How can a nanobody grip a surface where hydrophobic side chains lie among charged and polar ones? Covering such a site displaces water, so buried polar groups need new partners. That is the problem posed by these helices, strands and loops of human Elongator complex protein 6 (ELP6).

Target sequence: MFVELNNLLNTTPDRAEQGKLTLLCDAKTDGSFLVHHFLSFYLKANCKVCFVALIQSFSHYSIVGQKLGVSLTMARERGQLVFLEGLKSAVDVVFQAQKEPHPLQFLREANAGNLKPLFEFVREALKPVDSGEARWTYPVLLVDDLSVLLSLGMGAVAVLDFIHYCRATVCWELKGNMVVLVHDSGDAEDEENDILLNGLSHQSHLILRAEGLATGFCRDVHGQLRILWRRPSQPAVHRDQSFTYQYKIQDKSVSFFAKGMSPAVL

Starting nanobody: QVQLVESGGGLVQAGGSLRLSCAASGRTFSRYAMAWFRRAPGKEREFVAAITRSGGSTFYTDSVKGRFTISRDHAKNTVSLQMNSLRPEDTAVYYCAADTSGFYIVEPDEYDYWGQGTRVTVSA

Predicted structure:
């Protein structure tokens, strides 16, 4: 996890709020460092983590996780991390001679619109254990990334329905957290992307948006991060606040630099 | 890099209608989520309505739902606000705003570009 990002979010693994959806998005840059941050953050918080990785391999996350102070291999072996590797599973699902039920079976279908098996996988992975003591602090779902579902032919409504069911189970019923990544295409003709982003923003407590700089990109600044709080942790003072920082990504850390808020229009 | 110019403000009686227009000049109008804000005398700027970059979704503050309609025209680079059943409390300077985030945002500080405003006066 990135300590400087925790400072900006005023949180630590032992103080994190529960029952929340965090939306990660990026435009004209790669925001995947945010996914690595939250994965390591919640593993260090002793949470049960279900990670749906639709593009990158387990090895990719494991290498970065080690730089951030977590062993994904050990977390998976002890039952803390349930990892669904989308690309590896896609090959197995599509080319298997035997058509067994699978969380990613929508990859076999001509109009892959049914995400119920993926939801049931998430629900099963994060369901409470009937033992007397909780082994994990709370359940967490991470998805990297939902834009892959659109690229595979899912409608934004189907993806939003999937997220709504996950929220009802993970956030409301189990009082856990969710973190999802969506890429902003920036294309007004990409209506599905726009519907998905806006639909998720309405459900989100916190939005982290990584943006490429329009001009004047320099070696020491890799992008800007906009932090948008949709609901206060307290009733009044912080509702709908936004903060903008420039950032530089390094091997084991991310540095943030204050950027003045946009001037009020006179 | 976008300039916004509002038009269509004026004096109207309560119960009347008015259509505001916001013309965008410069590049990449299609990259912006667009919004209308208003500032009544002695008050802070408040959110009125927003429309997504694609035009696929619209959002309204509660006090204008069912009376106001926001729309956009990519061919003409315009955003419009149709205001029906106007009330004296709708009297304000109306501002068009644009933001690159693509999100519906109610906070005025989140918008990068603003018009000069157009005055709407609704008489009793």
């Amino acid at each position: 996890m990135f300590v400087e990002l925790n400072n900006l979010l005023n949180t630590t693994p032992d103080r994190a709020e529960q029952g929340k959806l965090t939306l990660l998005c990026d435009a004209k840059t790669d925001g995947s460092f945010l996914v690595h941050h939250f994965l390591s953050f919640y593993l260090k918080a002793n949470c049960k983590v279900c990670f749906v990785a639709l593009i990158q391999s387990f090895s990719h996350y494991s290498i970065v996780g080690q730089k951030l102070g977590v062993s994904l291999t050990m977390a998976r072996e002890r039952g803390q991390l349930v990892f669904l590797e989308g690309l590896k599973s896609a090959v197995d699902v599509v080319f298997q001679a035997q058509k067994e039920p699978h969380p990613l079976q929508f990859l076999r279908e001509a109009n892959a619109g049914n995400l119920k098996p993926l939801f049931e996988f998430v629900r099963e992975a994060l369901k409470p254990v009937d033992s007397g003591e909780a082994r994990w602090t709370y359940p967490v779902l991470l998805v990297d990334d939902l834009s892959v579902l659109l690229s595979l032919g899912m409608g934004a409504v189907a993806v939003l329905d999937f997220i709504h069911y996950c929220r009802a189970t993970v956030c409301w019923e189990l009082k856990g957290n969710m973190v999802v990544l969506v890429h902003d295409s920036g294309d007004a003709e990409d209506e599905e992307n726009d519907i998905l982003l806006n639909g998720l923003s309405h459900q989100s407590h916190l939005i982290l948006r990584a943006e490429g700089l329009a001009t004047g990109f320099c070696r020491d600044v890799h992008g800007q991060l906009r932090i948008l709080w949709r609901r206060p942790s307290q009733p009044a003072v912080h509702r709908d606040q936004s903060f903008t920082y420039q950032y530089k990504i390094q091997d084991k850390s991310v540095s943030f630099f204050a950027k003045g808020m946009s001037p009020a229009v006179l | 890099q976008v300039q916004l110019v509002e038009s269509g403000g004026g004096l109207v009686q309560a119960g009347g209608s008015l259509r505001l227009s916001c013309a965008a000049s410069g590049r990449t109008f299609s990259r912006y989520a667009m919004a209308w804000f208003r500032r009544a005398p002695g008050k802070e700027r408040e959110f009125v309505a927003a429309i997504t970059r694609s035009g696929g979704s619209t959002f309204y503050t509660d006090s204008v739902k069912g009376r106001f309609t926001i729309s956009r025209d990519h061919a003409k680079n315009t955003v419009s606000l149709q205001m029906n059943s106007l009330r004296p409390e709708d009297t304000a300077v109306y501002y068009c705003a644009a933001d690159t985030s693509g999100f519906y945002i109610v906070e005025p500080d989140e918008y990068d570009y603003w018009g000069q405003g157009t005055r709407v006066t609704v008489s009793a």

All structures here are modeled, and every binding effect is a prediction rather than a measurement. Numbering is sequential along each chain, with no antibody scheme. Each trial mutates the reference, the best design so far, beginning with a nanobody that has no reliable placement on ELP6.

## Trial 1

Problem: Could T52S, S57Y, F103Y and E107S boost predicted affinity?

Solution: No, it likely stays equally poor. These CDR2 and CDR3 mutations leave the binder's placement uncertain and are dropped.

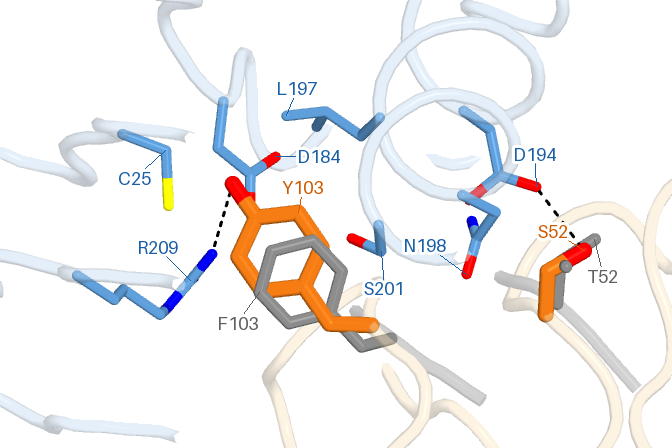
F103Y and T52S (old side chains gray, new orange) near target Cys25, Asp194 and Leu197 (blue). Here and below, any dashes link polar atoms that lie close in one sampled model; only those that persist from model to model count as bonds in the text.

## Trial 2

Problem: With just S57Y and E107S, does the modeled binder become less sticky?

Solution: No, it fares equally poorly, again without a dependable pose to interpret. The starting design remains the reference.

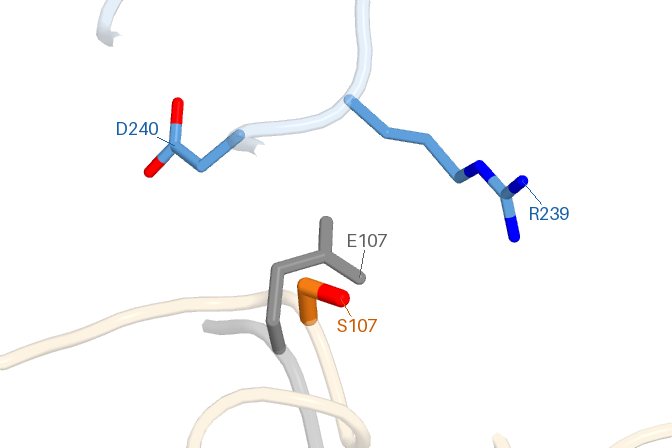
E107S beside target Arg239 and Asp240.

## Trial 3

Problem: Would I105L, V106T and E107S give a better predicted binder?

Solution: Yes, and it becomes the reference. A credible pose emerges: Leu105 rests against target Leu228, Thr106 makes backbone and side-chain hydrogen bonds to target Asp240, and Ser107 grazes that same target loop. Removing a negative charge near Asp240 may contribute, although E107S does not rescue the earlier variants.

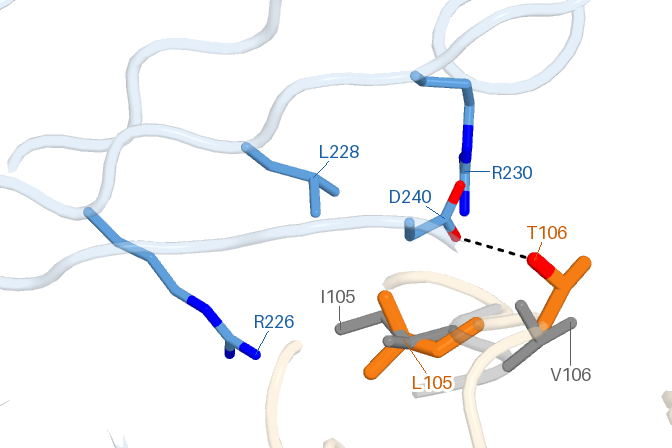
I105L and V106T near target Leu228 and Asp240.

## Trial 4

Problem: Do S54N, S101L and F103N cost any predicted binding?

Solution: Yes, so they are dropped. In the reference, Ser54 hydrogen-bonds to target Asp194, Ser101's backbone bonds to target Arg209, and Phe103 nestles among target Leu23, Cys25, Leu197, Ser201 and Ile207. The variant has no reliable pose. Polar asparagine plausibly suits that greasy pocket poorly, but no mutation is isolated.

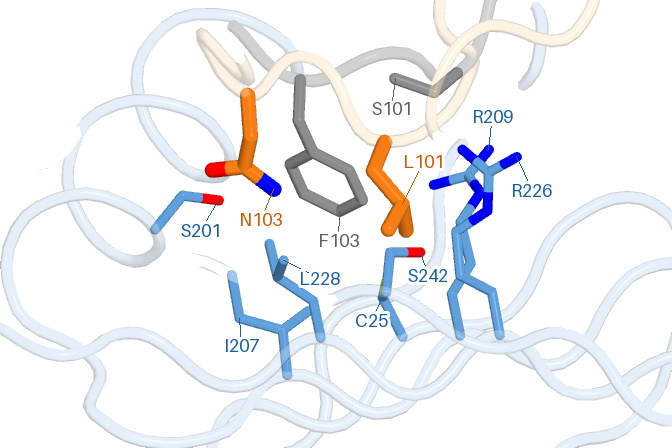
F103N and S101L near target Cys25, Ile207 and Arg209.

## Trial 5

Problem: Do S30L, F103S and S107R strengthen predicted binding?

Solution: No, it weakens, and the reference stands. The pose again becomes uncertain. Binder Ser30 and Ser107 have only glancing contacts to lose, so removing Phe103's ring is a likely cause, though Arg107 might also repel target Arg239.

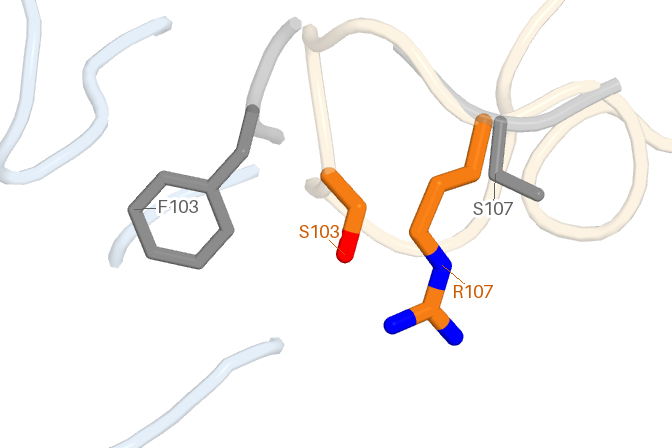
F103S and S107R, with the old binder overlaid on the new pose.

## Trial 6

Problem: Could T52S, S57Y and S101T boost predicted affinity?

Solution: Yes, and all three carry forward. Where Ser57 only brushes target Ile195, Tyr57 lies against target Asn198 and Gly199. Thr101 keeps the backbone bond to target Arg209 and adds packing against Arg209 and Arg226. Ser52 preserves the bond to target Asp194 but loses contact with Asn198. Broader packing may explain the joint gain.

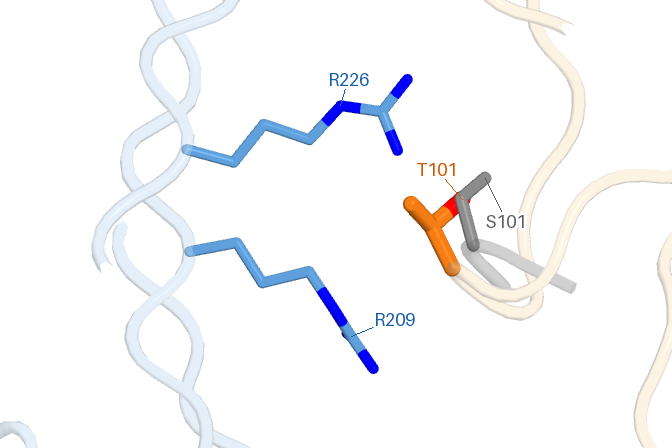
S101T beside target Arg209 and Arg226.

## Trial 7

Problem: With R27F, does the modeled binder become less sticky?

Solution: Probably, so it is dropped. Neither side chain touches the target steadily. Elsewhere, binder Tyr104 trades a backbone bond to target Arg230 for a side-chain one, but such indirect shifts offer no clear explanation.

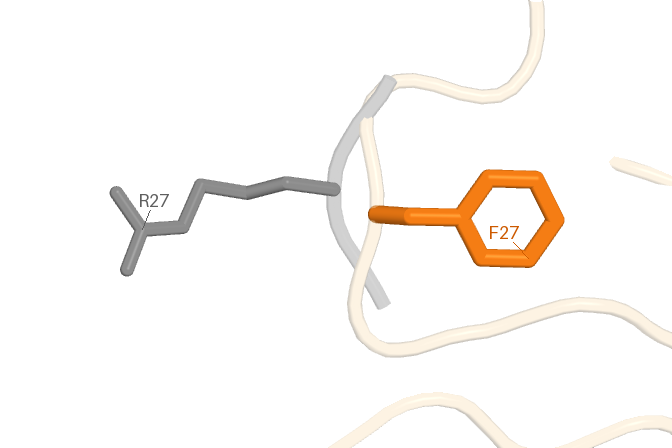
R27F, with no target residue close enough to draw.

## Trial 8

Problem: Would K65E and F103W give a better predicted binder?

Solution: No, a worse one, and neither is kept. Framework position 65 makes no steady contact either way. Trp103 touches more of the pocket than phenylalanine and bonds to target Asp184, yet the backbone bonds from Thr101 to target Arg209 and Gly102 to target Asn198 disappear. The larger ring may displace the loop.

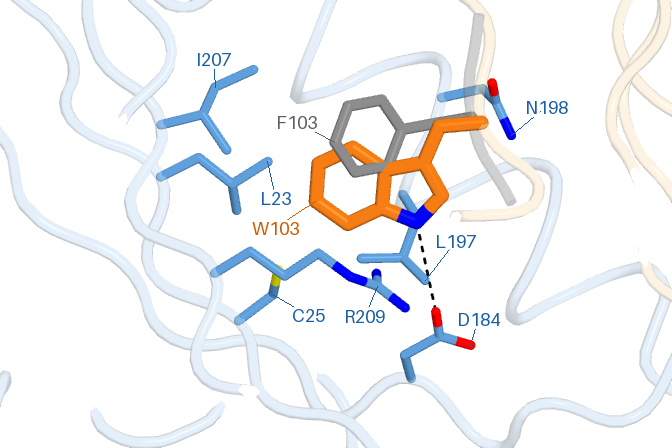
F103W among target Leu23, Cys25, Asp184 and Ile207.

## Trial 9

Problem: Do R27F, S54T and T101S cost any predicted binding?

Solution: No, it roughly holds, and the reference stays. Thr54 retains serine's hydroxyl and its bonds to target Asp194. Ser101 gives up packing but keeps its backbone bond to target Arg209, while Phe27 finds no steady partner. Both serine–threonine swaps appear tolerated.

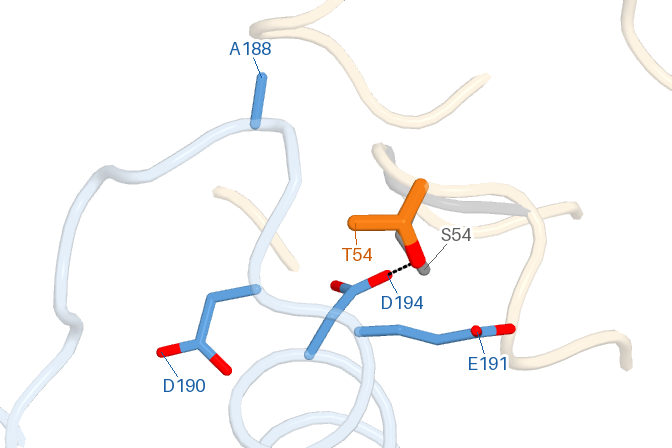
S54T near target Glu191 and Asp194.

## Trial 10

Problem: Do T101S and Y104W strengthen predicted binding?

Solution: No, it weakens, and both are dropped. Trp104 packs against target Asn198 and His202 but lacks tyrosine's hydrogen bond to His202 and backbone bond to target Arg230. Ser101 again sheds packing, which seems tolerable in trial 9, so suspicion falls on the bulky tryptophan.

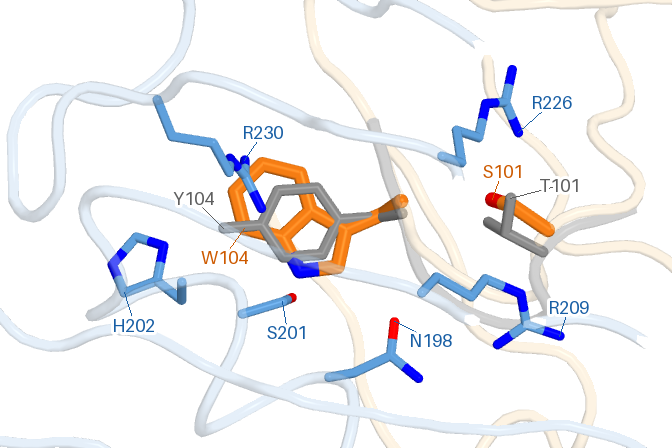
Y104W and T101S near target Asn198, His202 and Arg209.

## Trial 11

Problem: Could Y104A boost predicted affinity?

Solution: Yes, and Ala104 joins the reference. The ring's contacts and the bond to target Arg230 go, but the backbone now bonds to target His202 as well as Asn198. Binder Tyr57 also reaches His202, and Leu105 meets target Ser201. A small side chain may let the loops settle against the helix, outweighing the bonds lost from binder Thr101 and Thr106.

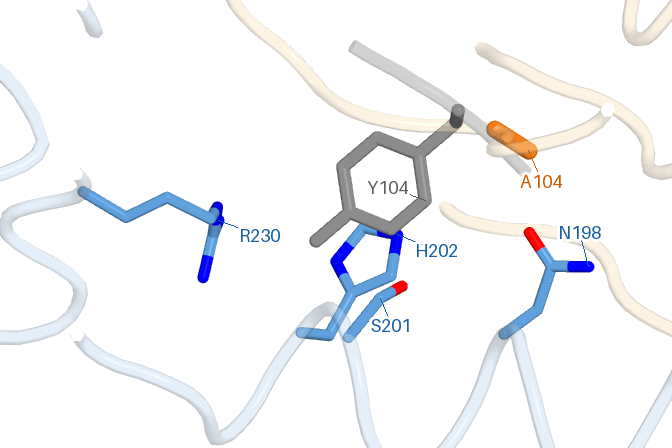
Y104A near target Asn198, His202 and Arg230.

## Trial 12

Problem: With T101I, does the modeled binder become less sticky?

Solution: No, it is about equally sticky, and Thr101 stays. Both branched side chains lean on target Arg209 and Arg226, suggesting the hydroxyl is dispensable. Binder Gly102 loses its backbone bond to target Asn198 without evident penalty.

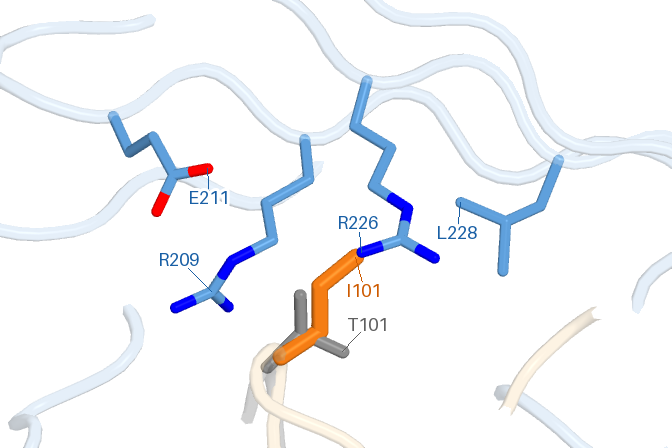
T101I beside target Arg209 and Arg226.

## Trial 13

Problem: Would F103Y, A104Y and L105M give a better predicted binder?

Solution: No, a far worse one, which is discarded. Tyr103 brings a hydroxyl into the pocket without gaining a hydrogen bond to the target. Tyr104 replaces the backbone bond to target His202 with side-chain contacts, and binder Tyr57 loses that histidine. Met105 touches target Leu228 instead of Ser201, His202 and Arg230. Any of these could contribute.

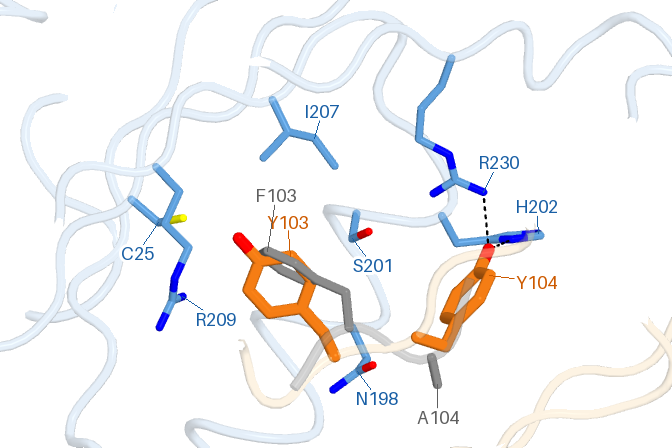
F103Y and A104Y near target Cys25, His202 and Arg230.

## Trial 14

Problem: Do S30R, A104Y and D109E cost any predicted binding?

Solution: Yes, a great deal, so the reference stands. In place of glancing contacts, Arg30 forms a salt bridge with target Glu189 and Glu109 meets target Met261. However, Tyr104 again lies against target His202, which binder Tyr57 and Phe59 both lose. Two large setbacks sharing A104Y suggest that its ring crowds this spot.

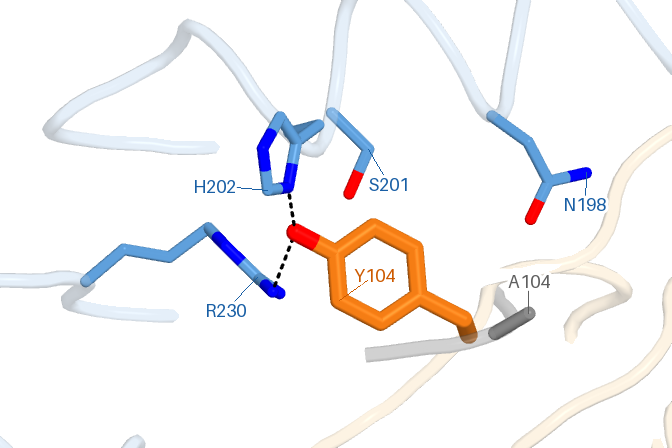
A104Y beside target His202 and Arg230.

## Trial 15

Problem: Does S30R alone strengthen predicted binding?

Solution: No, it stays about the same, and the reference is unchanged. Ser30 skims target Ala188, whereas Arg30 pairs with target Glu189. The cost of stripping water from both charges may cancel their attraction.

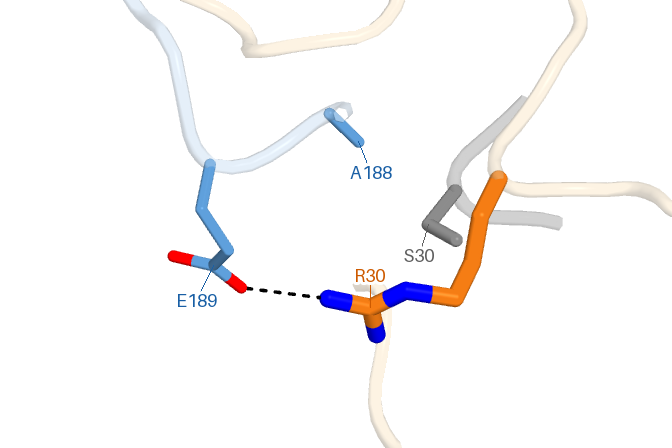
S30R near target Ala188 and Glu189.

## Trial 16

Problem: Could S30R with E110D boost predicted affinity?

Solution: Yes, and both are kept. Arg30 again pairs with target Glu189. Glu110 only grazes target Arg226 and Leu228, while the shorter Asp110 sits against target Asp240, and binder Thr101 regains its backbone bond to target Arg209. Since S30R alone is neutral, E110D appears to matter, perhaps jointly with it. The contacts do not readily explain why, as neighboring aspartates should repel.

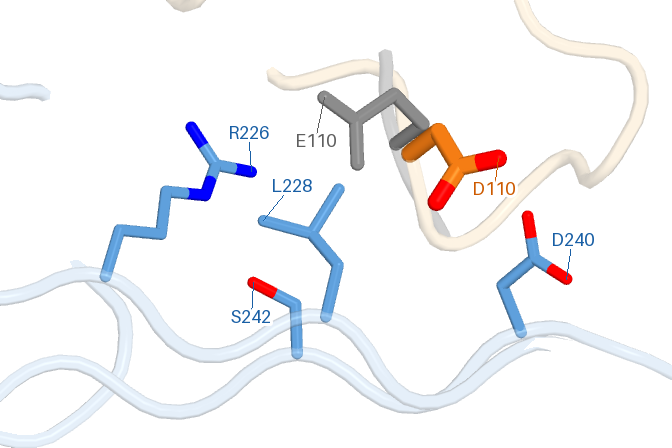
E110D near target Arg226, Leu228 and Asp240.

## What does this target want?

The best design overall, predicted to bind far better than the start, carries S30R, T52S, S57Y, S101T, Y104A, I105L, V106T, E107S and E110D.

Final sequence: QVQLVESGGGLVQAGGSLRLSCAASGRTFRRYAMAWFRRAPGKEREFVAAISRSGGYTFYTDSVKGRFTISRDHAKNTVSLQMNSLRPEDTAVYYCAADTTGFALTSPDDYDYWGQGTRVTVSA

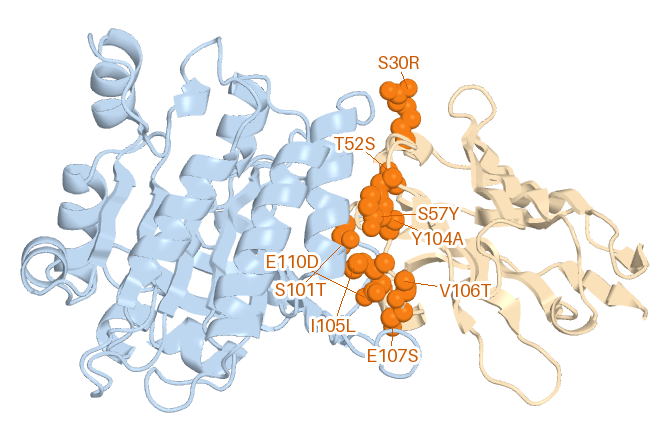
The final complex, with ELP6 pale blue, the nanobody pale orange and mutated side chains as orange spheres.

The predictions favor a CDR3 with phenylalanine at 103 in the target's hydrophobic pocket, followed by a small alanine at 104 and leucine at 105. This arrangement accompanies backbone bonds from binder Thr101, Gly102 and Ala104 to target Arg209, Asn198 and His202. In CDR2, they favor small hydroxyl side chains at 52 and 54 facing target Asp194, with aromatic Tyr57 and Phe59 against target His202.

Charges pair up around this core: binder Arg53 with target Asp184 and Asp194, binder Asp99 and Asp112 with target Arg226, and binder Asp109 with target Arg239, though none is tested alone. Binder Arg30 is favored together with Asp110.

The predictions argue against large rings at 104 and, less directly, against polar or bulkier replacements for Phe103. Above all, they disfavor added side-chain contacts that come at the expense of the loops' fit against the target helix.